Editing a minibinder against a 3-hydroxyanthranilate 3,4-dioxygenase-like protein

The target was a 3-hydroxyanthranilate 3,4-dioxygenase-like protein from jawed vertebrates, possibly a single domain of it. Its binding site consisted mostly of strands and loops, with aromatic side chains interspersed among polar ones.

Target sequence: ELLKETPFPLNSTTVMEPFSFQGWLSDHRGEIKQKKSLSMFGDNFETEVIAYGPGTTEKSKKNSDIWIWQLEGTSTVTMDGKTLTLSAGDSLLVRAQSMYCWKRAEECVALCIAQDPKRKQPYT

Starting binder, 68 residues in two helices: MSPDERRLREVERRTLALQSIYRDVARDAETKGGAMRASHDAVLQMIADELRRLAVERRRLLRLIAAQ

A model of the two together, with the target as the first chain:
């Protein structure tokens, strides 16, 4: 009924298909592991959503808080001399300006979400 | 497709993706406590803030497109 009252132009009526995050991961799991990471949105997005596969992020520091969600396998995050192990289901908030190193095991799939609302460079 | 229409589709796709992530994180958070739950809650807030900004931009784009 409501759909009949919102008539569709043929070329612009393609309803965005429902998005499933788990479906996206399944469809891209190989690419994530092969390329070490895959950005979900690409450029010009204030919130970065990046899936990570096996590998190492060497000593790094971000200008915003970042959130790590371990989805498959394991990884370790070293901050301030402490090493934390992330198992599937674990998450970790890394505060802005914290120096960290992130090592991801062979089976790792993890999601990283970071927010930089105005730019991808340091705030000044 | 116009630049405004292209951007609208991008905004809508990002909205749907972040809504899906939000639901998955929120569901997973229900099984967490302590610092892990606090970590999940922090990202839920980050995602909610972005969804709010996307909703504002979507409304702006719809008005621009309707005026054309």
């Amino acid at each position: 009924e409501l759909l009949k009252e919102t008539p569709f132009p043929l070329n612009s009526t393609t309803v965005m298909e429902p998005f499933s995050f788990q479906g996206w991961l399944s469809d891209h799991r190989g690419e994530i592991k092969q390329k070490k990471s895959l950005s979900m949105f690409g450029d010009n997005f204030e919130t970065e959503v990046i899936a990570y596969g096996p590998g190492t992020t060497e000593k790094s520091k971000k200008n915003s808080d970042i959130w790590i969600w371990q989805l498959e396998g394991t990884s370790t995050v070293t901050m301030d001399g402490k090493t934390l192990t992330l198992s599937a289901g674990d998450s970790l908030l890394v505060r802005a300006q914290s120096m960290y190193c992130w090592k991801r095991a062979e089976e790792c799939v993890a999601l990283c979400i970071a927010q930089d609302p105005k730019r991808k460079q340091p705030y000044t | 497709m116009s630049p405004d229409e292209r951007r609208l589709r991008e905004v809508e796709r990002r909205t749907l993706a972040l809504q899906s992530i939000y639901r998955d994180v929120a569901r997973d958070a229900e099984t967490k406590g302590g610092a892990m739950r606090a970590s999940h809650d922090a990202v839920l807030q980050m995602i909610a803030d972005e969804l709010r900004r996307l909703a504002v931009e979507r409304r702006r784009l719809l008005r621009l497109i309707a005026a054309q």

The binder's first helix lay against target Phe19, Phe21, Phe41, Phe45 and Trp69, and its second against target Thr47, Trp67, Ser91 and Ile113. All structures and binding outcomes were computed, not measured. Each variant was made from the best design so far, called the current lead.

1. R14S/D28E was evaluated for binding, and the prediction was unfavorable. Binder Ser14 still rested on target Phe41 and Phe45 but lacked the arginine's hydrogen bond to the target Asp43 backbone. Binder Glu28 touched target Trp69, as the aspartate had. Neither edit could be blamed alone, and both were dropped.

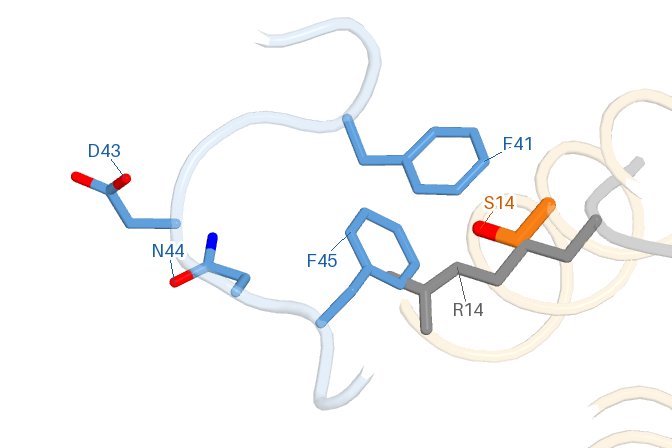
R14S beside target Phe41, Asp43 and Phe45, with the old side chain gray, the new one orange and target residues blue. These views use one predicted model apiece and draw its polar contacts as dashes; the discussion ignores those that don't recur across predictions.

2. Under S20L/V43F, predicted affinity fell sharply. Binder Ser20 had hydrogen-bonded to the backbone of target Phe19 and Phe21, which a leucine side chain cannot do. Binder Val43 had sat against target Trp67 and Ile113, where phenylalanine may have been too bulky. No reliable pose emerged, so both explanations remained guesses.

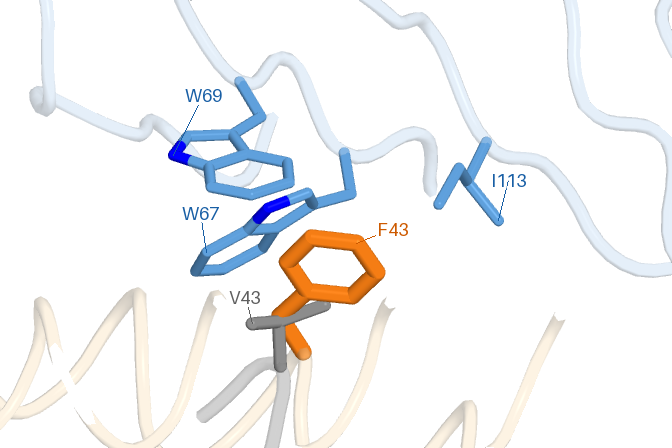
V43F with target Trp67, Trp69 and Ile113.

3. Against the current lead, S20T/H40F was predicted to bind more weakly. Binder Thr20 lost the serine's hydrogen bonds to the target backbone. Binder Phe40 reached target Trp69 but gave up the histidine's hydrogen bond to target Ser91. The added packing apparently did not repay the polar losses, and the starting design stayed ahead.

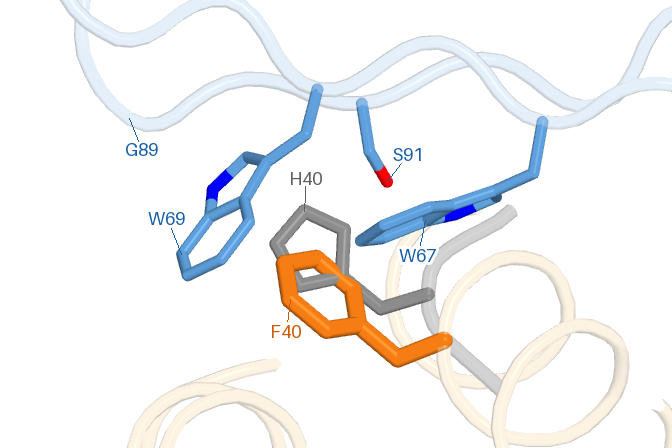
H40F with target Trp67, Trp69 and Ser91.

4. In modelled binding, D4L/R14A was improved. Binder position 4 had no stable target contact before or after. Binder Ala14 stayed on target Phe41 and Phe45 without the bond to Asp43, while binder Arg7 gained a hydrogen bond to the target Asn44 backbone. Nonpolar, helix-favoring alanine may have suited this aromatic patch better than serine, though no variant isolated it. This became the current lead.

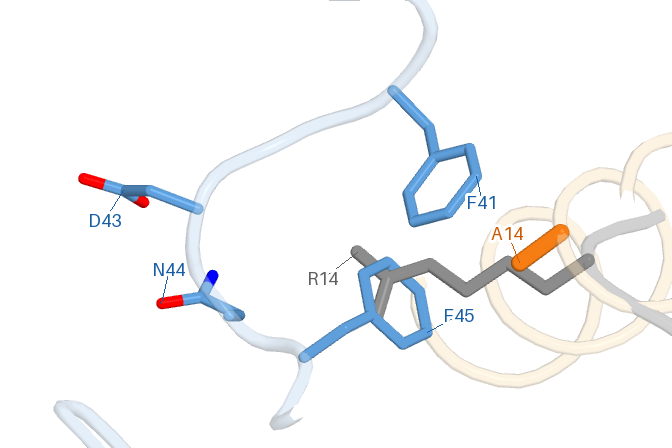
R14A with target Phe41, Asp43, Asn44 and Phe45.

5. If tested, A48G/R58N was expected to come out behind the current lead. Binder Ala48 had grazed target Leu2, and binder Arg58 had leaned on target Phe8. Both contacts vanished, and the binder took a different pose. Glycine and asparagine both favor helices poorly, so they may have unsettled the second helix.

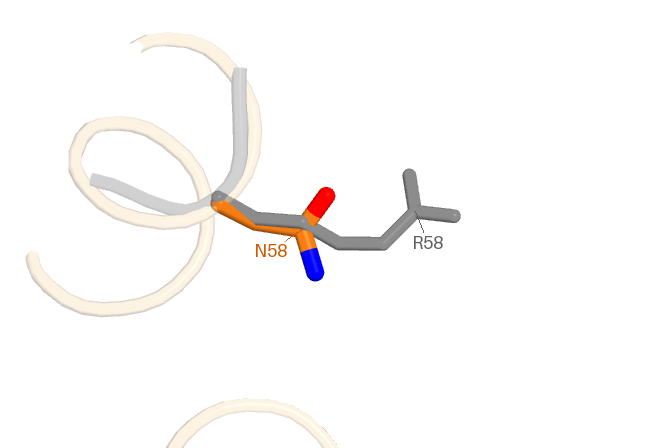
R58N, with the old binder laid onto the new pose and no target residue near enough to draw.

6. With R7S/E57A, predicted binding remained about the same. Binder Ser7 traded the arginine's contacts with target Asn44 and Phe45 for packing against Tyr123, which binder Ala57 also brushed. The hydrogen bond from binder Arg7 therefore looked replaceable. As with any tie, the edits were not kept.

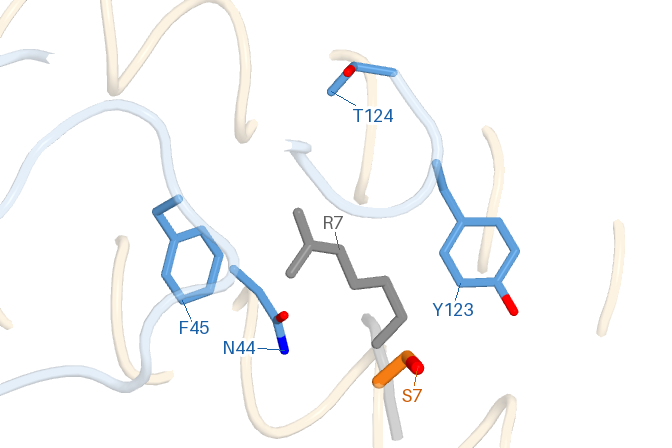
R7S with target Asn44, Phe45 and Tyr123.

7. S39A/V43G was assessed, and the prediction was strongly favorable. Binder Ala39 lost the serine's side-chain hydrogen bonds to target Trp67 and Ser91, but its backbone still bonded to Trp67. Binder Gly43 gave up most of the valine's packing. The pose shifted: binder Ala42 met target Leu93, and the binder His40 backbone bonded to target Ser91. Smaller side chains probably let the second helix settle closer. Both edits joined the current lead.

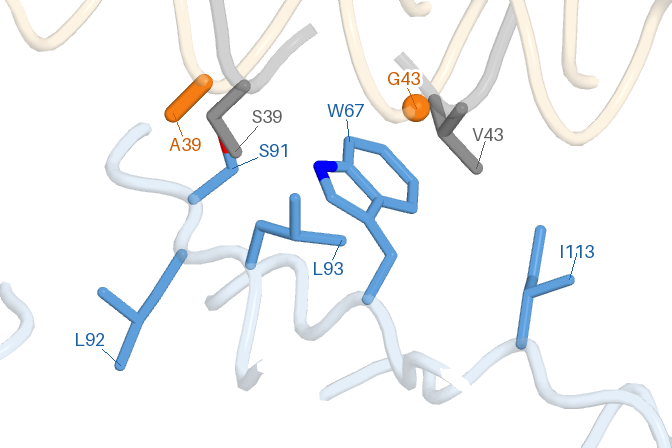
S39A/V43G with target Trp67, Ser91, Leu93 and Ile113.

8. Under R13Y/M36L, computed affinity held roughly steady. Binder position 13 remained peripheral, skimming target Phe41 instead of Phe19. Binder Leu36 only grazed target Asp90, whereas methionine had packed against Asp90 and Ser91. That packing was perhaps dispensable, or offset by new contacts with target Leu10.

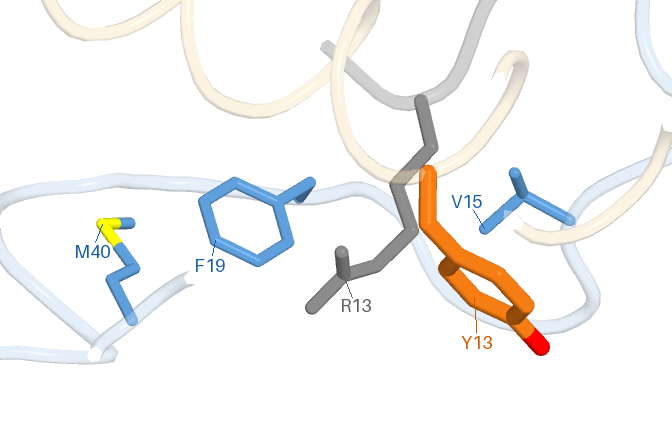
R13Y with target Val15, Phe19 and Met40.

9. D28A/A39T and the current lead were predicted to bind about equally. Binder Ala28 kept only faint contact with target Trp69. Binder Thr39 retained its backbone bond to target Trp67 and reached Leu92, while binder Ala42 left target Leu93. Small gains and losses may have cancelled.

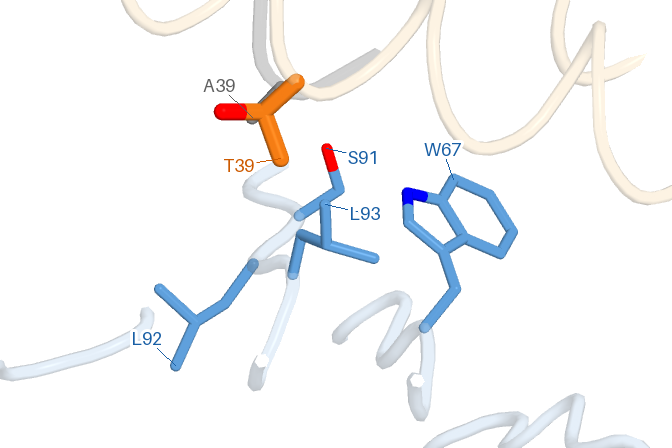
A39T with target Trp67, Ser91, Leu92 and Leu93.

10. In modelled binding, A14F/R58Y was essentially unchanged. Binder Phe14 extended beyond target Phe41 and Phe45 to Thr47 and Val49, but binder Leu18 lost its hold on target Phe41. Binder Tyr58 made no lasting contact. The larger ring at position 14 seemed to redistribute packing without improving it.

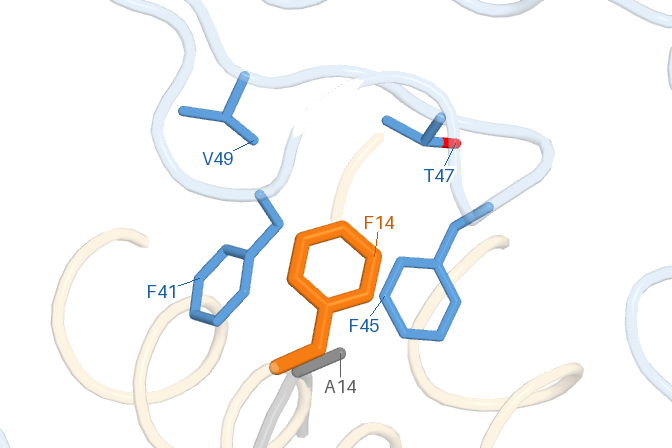
A14F with target Phe41, Phe45, Thr47 and Val49.

11. If tested, L18F/I21L was expected to come out about level with the current lead. Binder Phe18 kept target Phe41 and added Thr47 and Val49, while binder Leu21 exchanged target Met40 for Trp69. This largely hydrophobic surface apparently accepted several nonpolar shapes.

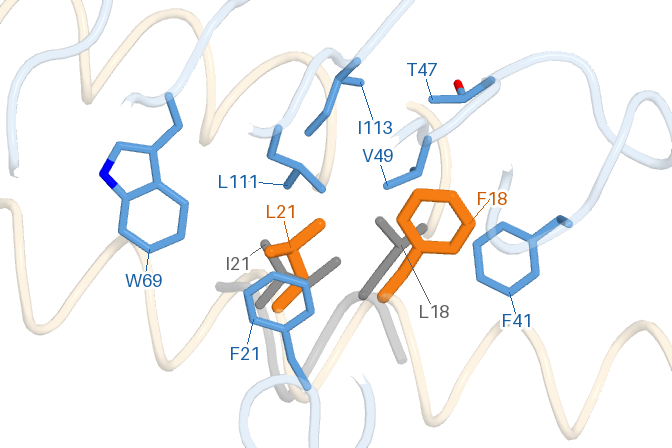
L18F/I21L with target Phe21, Phe41, Val49 and Trp69.

12. With P3A/G43E, predicted binding deteriorated severely. Binder Ala3 lost the proline's contact with target Tyr123. Binder Glu43 pressed on target Trp67, and the binder's backbone bonds to target Trp67 and Ser91 disappeared, along with its contact to Leu93. A long, charged side chain plausibly held the helix away, although P3A may have contributed.

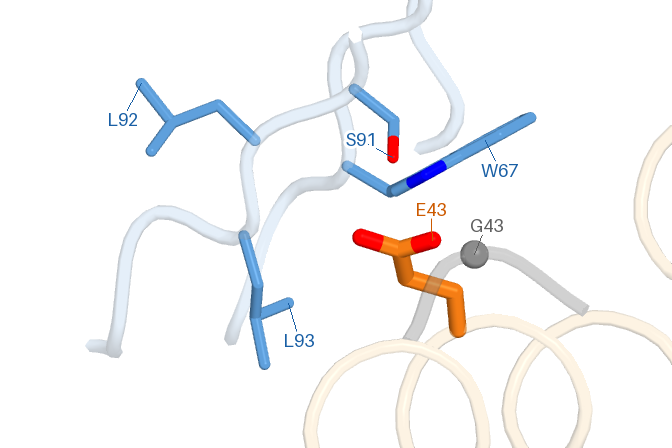
G43E with target Trp67, Ser91 and Leu93.

13. V25W/M36G was evaluated, and the prediction was strongly unfavorable. Binder Trp25 added target Ile113 to the valine's contacts with Trp67 and Trp69, while binder Gly36 lost target Asp90 and Ser91. The pose moved, breaking the binder His40 backbone bond to target Ser91 and the contact with target Leu93. Crowding by tryptophan, loosening by glycine or both could have been responsible.

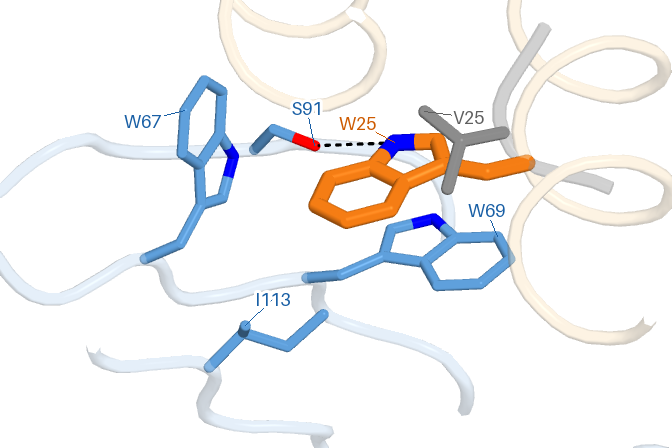
V25W with target Trp67, Trp69 and Ile113.

14. Under A39S/L51R, predicted affinity hardly moved. Binder Ser39 added hydrogen bonds to target Ser91 and the Leu92 backbone, perhaps only repaying the cost of taking its hydroxyl out of water. Binder position 51 still lacked a stable contact. Serine's harmless return suggested that V43G had mattered more than S39A in variant 7.

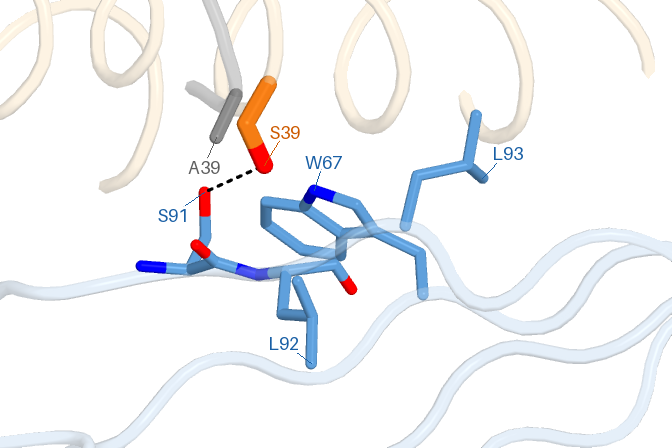
A39S with target Trp67, Ser91 and Leu92.

15. A17G/I47M and the current lead were computed to bind similarly. Binder Gly17 retained little of the alanine's packing against target Phe19 and Phe41. Binder Met47 kept target Ile113 and also reached Trp67, possibly compensating.

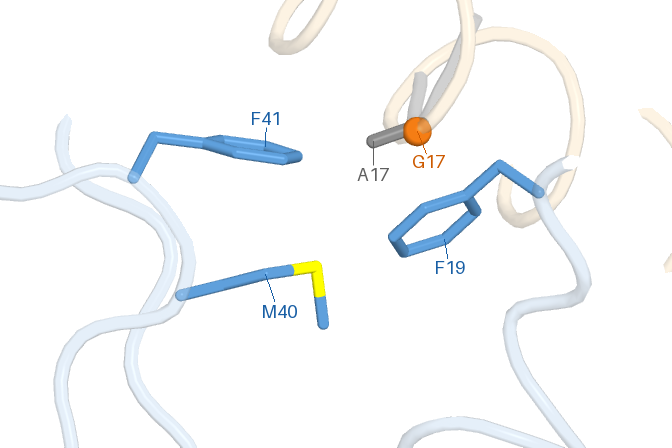
A17G with target Phe19, Met40 and Phe41.

16. In predicted binding, A39N/A42I was about unchanged. Binder Asn39 kept its backbone bond to target Trp67 and added a bond to the target Ser91 backbone. Binder Ile42 rested on target Leu93, as alanine had. Both positions seemed to have room for modest growth.

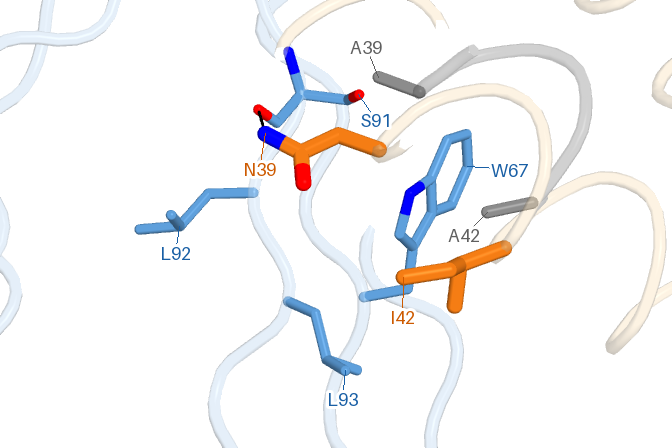
A39N/A42I with target Trp67, Ser91 and Leu93.

The best design overall was variant 7, carrying D4L/R14A/S39A/V43G. It was predicted to bind far better than the start, with a confidently modelled interface.

Final sequence: MSPLERRLREVERATLALQSIYRDVARDAETKGGAMRAAHDAGLQMIADELRRLAVERRRLLRLIAAQ

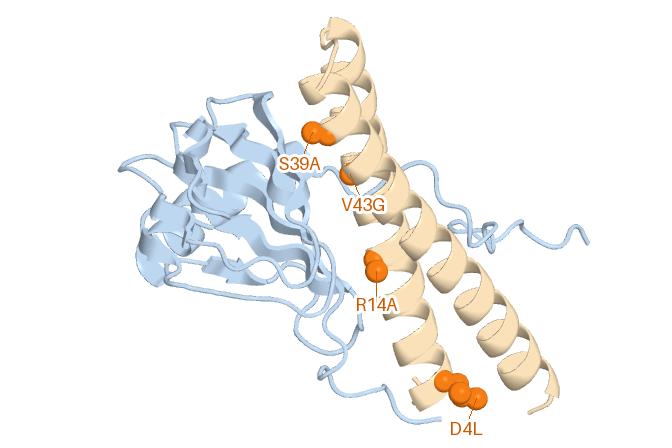
The final complex, with the target pale blue, the binder pale orange and side chains that differ from the start as orange spheres.

The predictions favored a second helix lying close against target Trp67, Ser91 and Leu93, close enough for the binder's backbone to form hydrogen bonds. That fit went with glycine at binder position 43 and a small residue at 39, where alanine, serine, threonine and asparagine all served. Nonpolar binder residues at 14, 17, 18, 21, 25 and 47 covered the target's hydrophobic surface, with no evident reward for extra bulk. Binder Ser20 and His40 supplied hydrogen bonds that appeared worth keeping.

The predictions disfavored variants with phenylalanine or glutamate at binder position 43, replacement of binder Ser20 or His40, or the pairs V25W/M36G, A48G/R58N and R14S/D28E. Because edits always came in pairs, each single-position preference remained an inference. The best supported was to leave room for target Trp67.